Improving a nanobody against a Methanosarcina PKD domain-containing protein

The target is a PKD domain-containing protein from Methanosarcina, possibly a single domain of it: SSTKQNPTHKYSKAGKYTVTLKVTNAAGSNTVTKSNYITVTGTSQAPVADFWGWPLSGKAPLKVTFTETSKGSPTSWKWDFGDGKSSTEKSPTHTYSAARTYTVKLTATNAAGSSTKTKWNYIKVAK

The starting binder is a nanobody, numbered sequentially rather than by an antibody scheme: QVQLVESGGGLVQAGGSLRLSCTASGRTSGISEMAWFRQAPGKEREFLATVQVSSGRTYYMDSVKGRFTISRDKGKNTVYLQMDSLKPEDTAVYYCTAYDSASYGKDYWGQGTQVTVSS

Structure prediction before any mutation:
Amino acid sequence: SSTKQNPTHKYSKAGKYTVTLKVTNAAGSNTVTKSNYITVTGTSQAPVADFWGWPLSGKAPLKVTFTETSKGSPTSWKWDFGDGKSSTEKSPTHTYSAARTYTVKLTATNAAGSSTKTKWNYIKVAK
Amino acid sequence: QVQLVESGGGLVQAGGSLRLSCTASGRTSGISEMAWFRQAPGKEREFLATVQVSSGRTYYMDSVKGRFTISRDKGKNTVYLQMDSLKPEDTAVYYCTAYDSASYGKDYWGQGTQVTVSS
Repeated sequence: SSTKQNPTHKYSKAGKYTVTLKVTNAAGSNTVTKSNYITVTGTSQAPVADFWGWPLSGKAPLKVTFTETSKGSPTSWKWDFGDGKSSTEKSPTHTYSAARTYTVKLTATNAAGSSTKTKWNYIKVAK
Repeated sequence: QVQLVESGGGLVQAGGSLRLSCTASGRTSGISEMAWFRQAPGKEREFLATVQVSSGRTYYMDSVKGRFTISRDKGKNTVYLQMDSLKPEDTAVYYCTAYDSASYGKDYWGQGTQVTVSS
């Protein structure tokens, strides 16, 4: 019989998997059973990106603390602050130097994909 | 320096209402925005609602929209949070905050007021 010793496998179907490894050498064989209970539940879903910032308004320069509140356990983040600048921090602090209204986007990513939350005209900076 | 003092917290039954107030004192002329946050035990601090001082414009998180109302007394440095249809999950320490645009973007926090909603 054939055995697959190190499967790099993409689990495409829901199910539960048990992994058993048999090790054999010239002196004999031993069986090592690792009950790696791998549960593949349904189709993984991309995160649902979400965030808030505060303060939302003030005189330039305006320092805003952003906090992501995404669902779906993101593993990486990309912020577009609307002023041509970006960040990959989970919850960055960003300073707006020009008086204008800014649209802010957060893209949250996990192994299943990405989603983007856009808050239009979210930050209002005055002179 | 700005000092913020919250009041109006307490014990209330589910479905009930409370009105929190927060008064800012000291050097308040640079305050551009005031807000309410809360923190339940073992949870991260949560933004709830904010009001812009000059325009009166408000924003609410979805979790409290329609139940909570932030307002500000004209000519005073007092902000209110009217909390209606309270639920046990609203139990937390509620914090008033103020952002001072003129003091290098410094934010100020009150000491908090406890709100407890019994089922």

All structures and outcomes here come from computed predictions, not from measurements of binding.

Problem: Binder Glu33, in CDR1, hydrogen-bonds to target Trp54 and Ser57 and to the backbone of Leu56 and Ser57, and lies against Pro55 and Leu56. Does swapping glutamate 33 to asparagine weaken or strengthen binding?

Solution: It greatly weakens predicted binding, and no reliable pose emerges. Asparagine is shorter and uncharged, so it probably cannot reproduce those bonds. The starting design remains the running best.

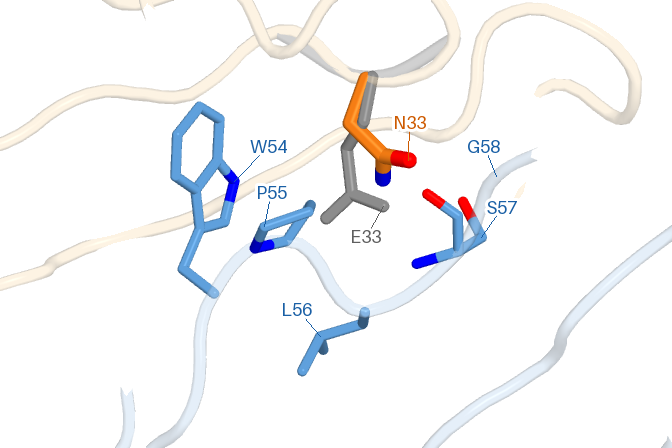
Glutamate 33 to asparagine on the earlier pose, near target Trp54 to Gly58, with the old side chain gray, the new one orange and target residues blue. In every panel, a dashed line is a polar contact in that particular model; the text counts only contacts that most of the models share.

Problem: Can you tell whether glutamate 33 to leucine, at that same hydrogen-bonding position in the binder, improves affinity?

Solution: No, predicted affinity drops sharply, again without a dependable pose. Leucine offers a greasy surface but no side-chain hydrogen bonds, which suggests that packing alone is insufficient here. Glu33 stays.

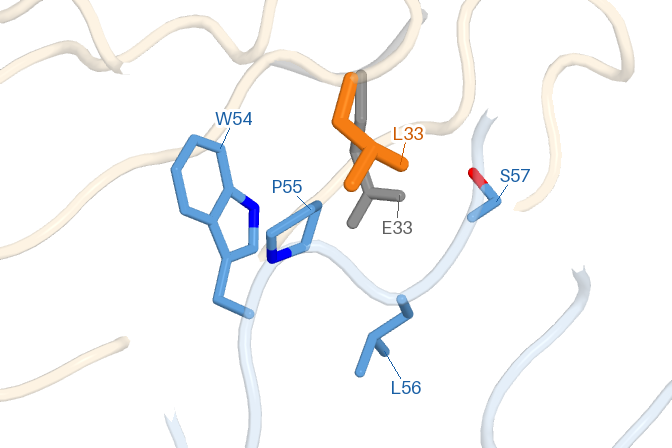
Glutamate 33 to leucine on the earlier pose, near target Trp54 to Ser57.

Problem: Binder Thr50, in CDR2, hydrogen-bonds to target Trp54 and touches Leu56, while binder Gly105, in CDR3, only grazes target Lys63. What consequence do threonine 50 to tryptophan and glycine 105 to serine have for binding?

Solution: Predicted binding becomes weaker, and the binder docks differently. Its Trp50 rests on target Asp50, Trp52 and Thr69, while its Ser105 bonds to the backbone of target Trp120 and Asn121. The large ring may not fit the original arrangement, though neither swap is tested alone. Both are dropped.

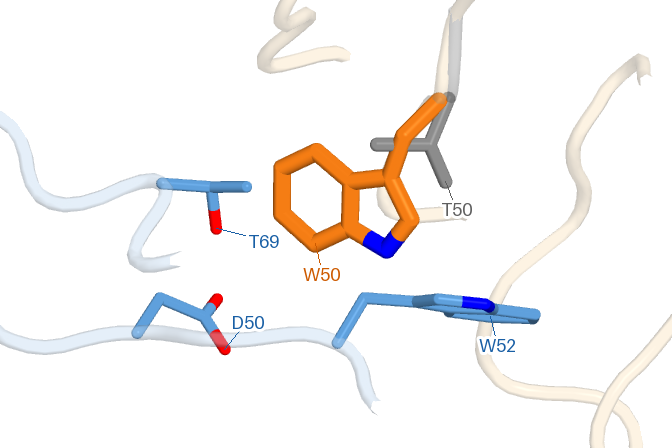
Threonine 50 to tryptophan, with the old binder laid onto the new pose, near target Asp50, Trp52 and Thr69.

Problem: Binder Gln52, in CDR2, touches target Ser57. In CDR3, Ala102 has no steady contact and Asp107 lies against target Trp54. Do glutamine 52 to phenylalanine, alanine 102 to glycine and aspartate 107 to threonine strengthen binding?

Solution: No, modelled binding gets weaker and the pose shifts. Binder Phe52 meets target Asp50, binder Thr107 meets target Leu56, and Gly102 still has no steady partner. The displacement may explain the loss, but no single swap can be blamed. The running best is unchanged.

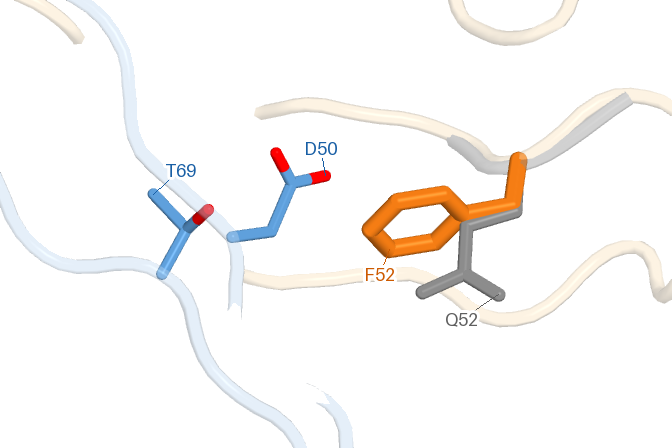
Glutamine 52 to phenylalanine, with the old binder laid onto the new pose, near target Asp50 and Thr69.

Problem: Binder Arg57, in CDR2, leans against target Lys124, bringing two positive charges together. Does arginine 57 to lysine weaken or strengthen binding?

Solution: It weakens predicted binding. Lysine remains near target Lys124 but no longer packs against it, and binder Ser101 gains a contact with target Gly58. The swap probably keeps the repulsion while losing the contact that partly offset it, and it is discarded.

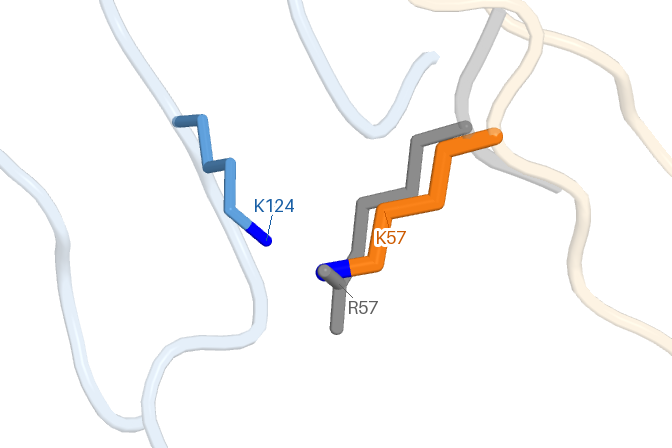
Arginine 57 to lysine, beside target Lys124.

Problem: Binder Gln52 still touches target Ser57, and binder Arg57 still adjoins target Lys124. Would you say that glutamine 52 to phenylalanine with arginine 57 to asparagine improves affinity?

Solution: Yes, predicted affinity improves, and both swaps enter the running best. Binder Phe52 covers target Leu56 and Ser57, while binder Asn57 makes no steady contact. Binder Asp107 gains a hydrogen bond to target Trp54 as Glu33 and Thr50 lose theirs, and Thr50 also leaves target Leu56. Burying that leucine and removing the charge repulsion could both help, though their shares cannot be separated.

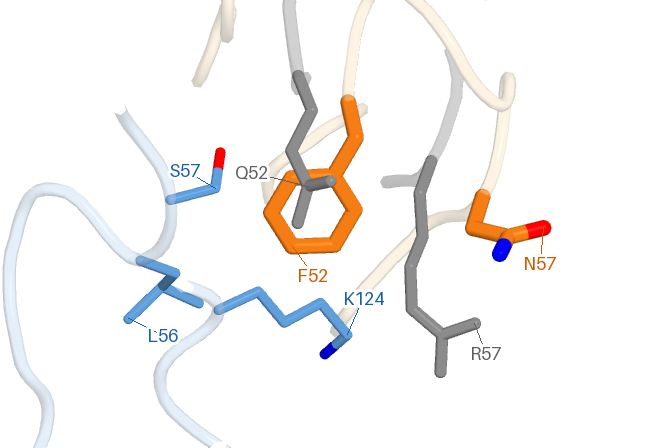
Glutamine 52 to phenylalanine and arginine 57 to asparagine, with target Leu56, Ser57 and Lys124.

Problem: In the binder's CDR3, Ser101 hydrogen-bonds to the backbone of target Lys59, and Asp107 to target Trp54. What do serine 101 to glycine and aspartate 107 to isoleucine do to binding?

Solution: Computed binding becomes much weaker, so neither is kept. Binder Gly101 only brushes target Lys59, and Ile107 touches target Trp54 without bonding to it. Binder Glu33 and Thr50 regain their bonds to that tryptophan, but this apparently fails to make up for losing both polar side chains.

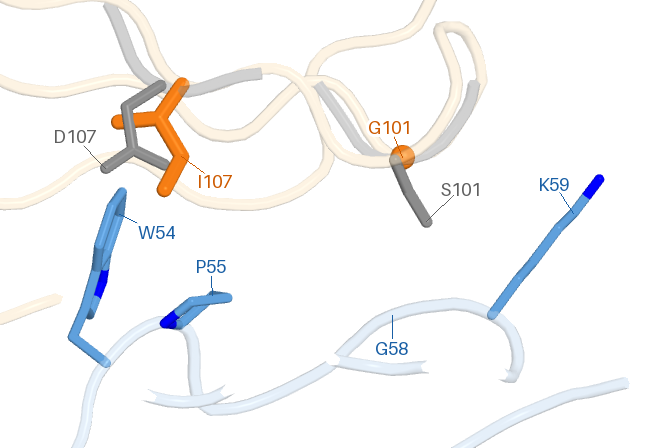
Aspartate 107 to isoleucine and serine 101 to glycine, with target Trp54, Pro55, Gly58 and Lys59.

Problem: Binder Phe52 covers target Leu56 and Ser57, Thr97 in CDR3 touches target Trp54, and Ser101 bonds to the backbone of target Lys59. Do phenylalanine 52 to glycine, threonine 97 to histidine and serine 101 to threonine strengthen binding?

Solution: No, predicted binding gets far weaker, with no trustworthy pose. Glycine removes a packing surface and histidine may crowd target Trp54, but the cause is unresolved. All three are set aside.

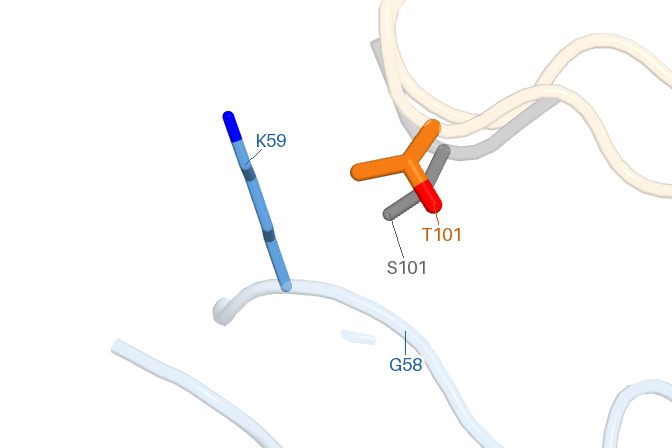
Serine 101 to threonine on the earlier pose, near target Gly58 and Lys59.

Problem: Binder Glu33 now rests against target Trp54 and Leu56, bonding to Ser57 and to the backbone of Leu56 and Ser57. Does glutamate 33 to valine weaken or strengthen binding?

Solution: It severely weakens modelled binding and leaves the pose uncertain. Short, nonpolar valine presumably leaves the target's backbone groups without a partner. The running best keeps Glu33.

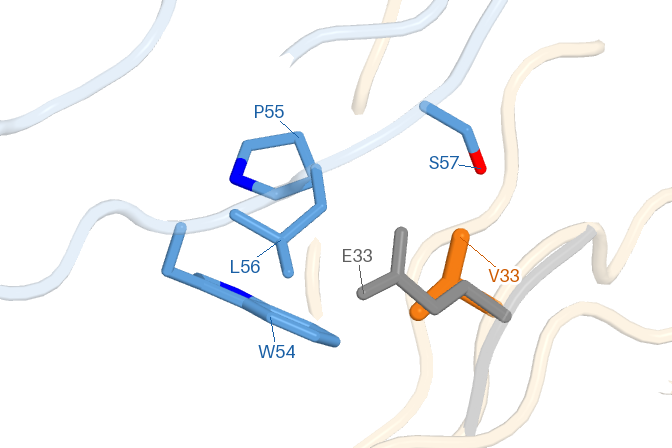
Glutamate 33 to valine on the earlier pose, near target Trp54 to Ser57.

Problem: In CDR2, binder Phe52 covers target Leu56 and Ser57, while Tyr59 touches target Leu56 and Tyr122 and hydrogen-bonds to Lys119. Can you tell whether phenylalanine 52 to asparagine with tyrosine 59 to methionine improves affinity?

Solution: No, predicted affinity drops, and the pair is discarded. Binder Asn52 hydrogen-bonds to target Ser57, and Met59 retains only target Leu56. Binder Thr50 recovers its contacts with target Trp54 and Leu56, Tyr99 bonds to the backbone of target Lys63, and Asp107 loses its bond to Trp54. The new bonds seem not to repay the loss of two aromatic rings and the link to target Lys119.

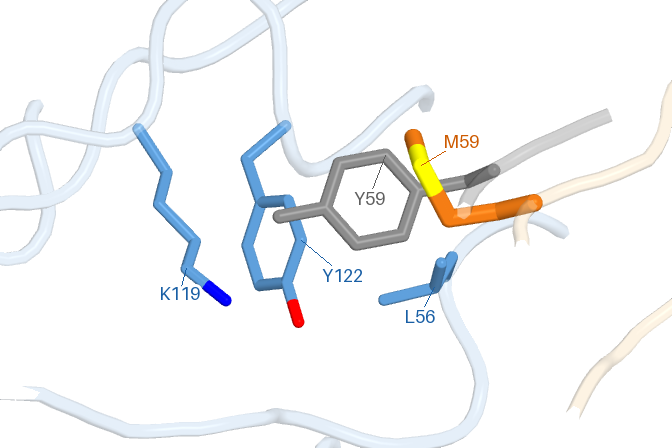
Tyrosine 59 to methionine, with target Leu56, Lys119 and Tyr122.

Problem: Binder Glu33 grips target Leu56 and Ser57, Tyr59 reaches target Leu56, Lys119 and Tyr122, and Tyr99 in CDR3 lies against target Trp54, Pro55 and Leu62. What follows for binding from glutamate 33 to isoleucine, tyrosine 59 to tryptophan and tyrosine 99 to valine?

Solution: Predicted binding becomes far weaker, no convincing pose is found, and none is kept. Given the earlier rounds, losing Glu33 could be enough, so this says little about either tyrosine.

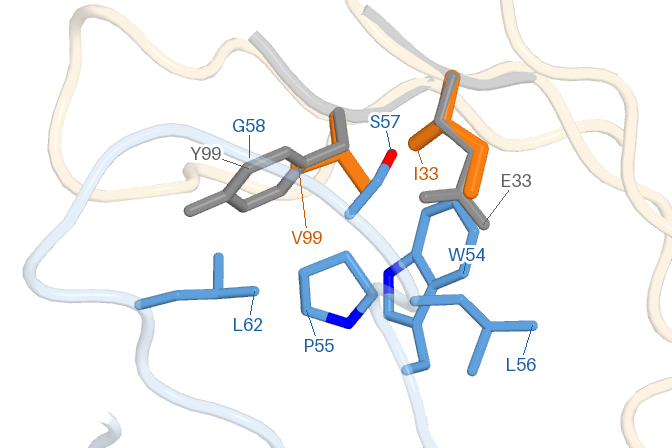
Glutamate 33 to isoleucine and tyrosine 99 to valine on the earlier pose, near target Trp54 to Gly58 and Leu62.

Problem: With Phe52 and Asn57 in the binder, its Glu33 bonds to target Leu56 and Ser57 but only packs against Trp54. Does glutamate 33 to asparagine strengthen binding in this setting?

Solution: No, computed binding is again much weaker, with no settled pose, and Glu33 stays. Since even a polar substitute fails in both settings, glutamate's reach, its charge or both probably matter.

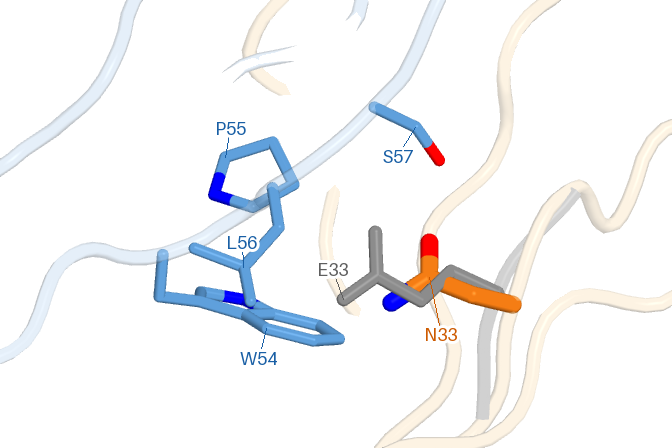
Glutamate 33 to asparagine on the earlier pose, near target Trp54 to Ser57.

Problem: Binder Ser32, in CDR1, grazes target Ser57, Tyr99 lies against target Trp54, Pro55 and Leu62, and Asp107 bonds to target Trp54. Do serine 32 to threonine, tyrosine 99 to glutamate and aspartate 107 to tyrosine weaken or strengthen binding?

Solution: They weaken predicted binding greatly, yield no reliable pose and are dropped. A charge on that nonpolar patch, or a bulky ring beside target Trp54, could be responsible, but this round cannot distinguish among the swaps.

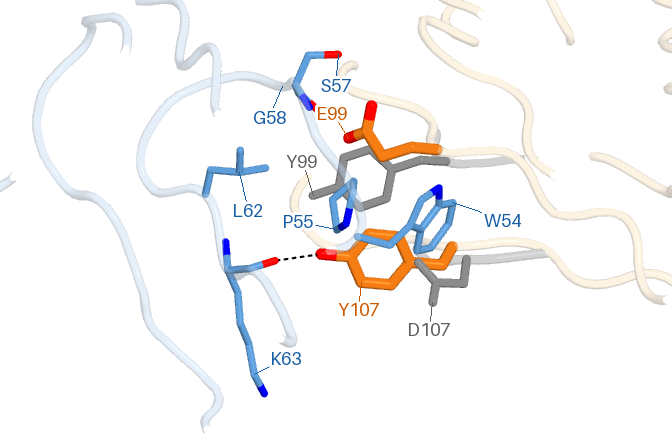
Tyrosine 99 to glutamate and aspartate 107 to tyrosine on the earlier pose, near target Trp54, Pro55, Leu62 and Lys63.

Problem: Binder Asp107 hydrogen-bonds to target Trp54. Would you expect aspartate 107 to threonine, on its own, to improve affinity?

Solution: Yes, predicted affinity improves, and Thr107 joins the running best. It keeps the hydrogen bond and also packs against target Trp54. A small, neutral side chain with both a hydroxyl and a methyl group plausibly suits the ring better than a carboxylate does. The same swap belonged to a losing set in round four, where the pose shifted, so context matters.

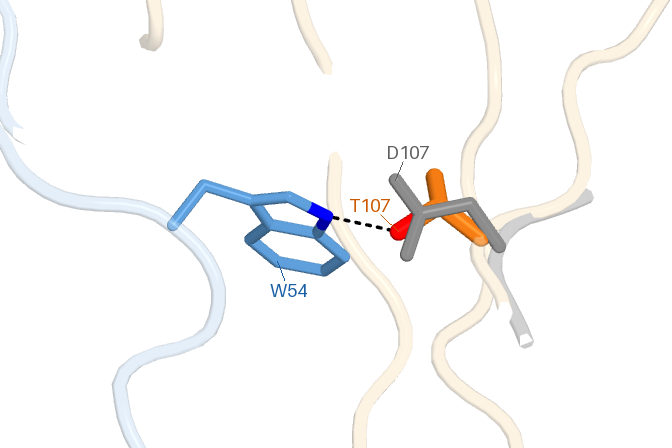
Aspartate 107 to threonine, beside target Trp54.

Problem: Binder Met34 in CDR1, Ser55 in CDR2 and Ala102 in CDR3 have no steady target contacts. What consequence do methionine 34 to tyrosine, serine 55 to aspartate and alanine 102 to glycine have for binding?

Solution: Modelled binding becomes stronger, and all three are carried forward. None gains a steady contact, so their own interactions do not explain the result. Elsewhere, binder Ser32 forms hydrogen bonds with target Ser57, involving the backbone of each, and binder Phe52 reaches target Lys124. The loops may settle differently, but no one swap can take the credit.

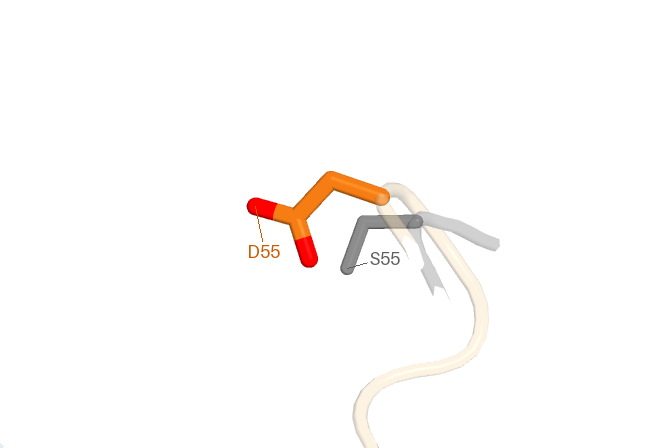
Serine 55 to aspartate, with no target residue near enough to draw.

Problem: Binder Ser32 bonds to target Ser57, Ala35 in CDR1 sits against target Trp54, and Ser101 touches target Gly58. Do serine 32 to asparagine, alanine 35 to methionine and serine 101 to tryptophan strengthen binding?

Solution: No, predicted binding gets far weaker, with no credible pose. Each swap enlarges a small residue close to the target, so crowding is a likely cause, although its location is unknown. The running best stands.

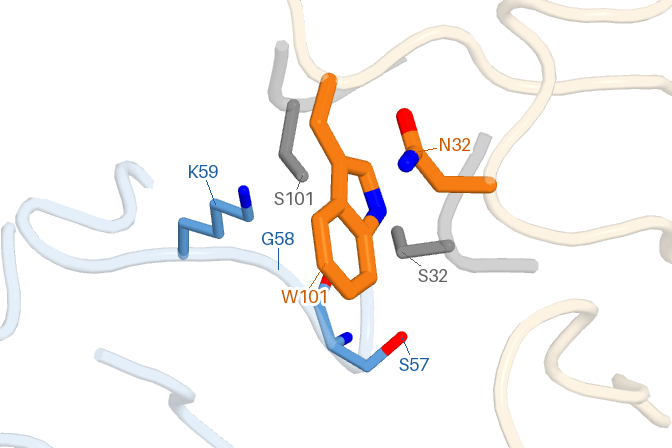
Serine 101 to tryptophan and serine 32 to asparagine on the earlier pose, near target Ser57, Gly58 and Lys59.

The best design overall comes from round fifteen and carries Tyr34, Phe52, Asp55, Asn57, Gly102 and Thr107. It is predicted to bind far better than the start, with a confidently modelled interface: QVQLVESGGGLVQAGGSLRLSCTASGRTSGISEYAWFRQAPGKEREFLATVFVSDGNTYYMDSVKGRFTISRDKGKNTVYLQMDSLKPEDTAVYYCTAYDSGSYGKTYWGQGTQVTVSS

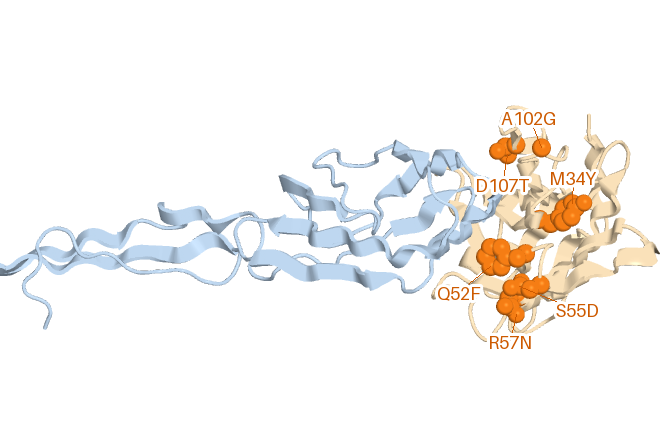
The final complex, with the target pale blue, the binder pale orange and the changed side chains as orange spheres.

The predictions favor a binder that encloses the target's strand residues Trp52 and Trp54. Binder framework residues Phe37 and Phe47 contact both rings, and Met61 adds to the packing on Trp52. Around target Trp54, the favored side chains are small ones at binder positions 35 and 97, a threonine at 107 that both packs and hydrogen-bonds, and Tyr99, which also covers target Pro55 and Leu62.

At target Leu56 and Ser57, the clearest predicted preference is for binder Glu33 and its hydrogen bonds, supported by Ser32 and the ring of Phe52. Toward the edges, binder Ser101 fits against target Gly58, Tyr59 bonds to target Lys119 and touches Tyr122, and Asp62 forms a salt bridge with target Lys117.

The predictions argue most firmly against a shorter or nonpolar residue at binder position 33. More tentatively, since the evidence comes mostly from combined swaps, they disfavor a positive charge at 57 beside target Lys124, loss of the aromatic rings at 52, 59 and 99, and added bulk at 32, 35, 50, 97, 101 and 107.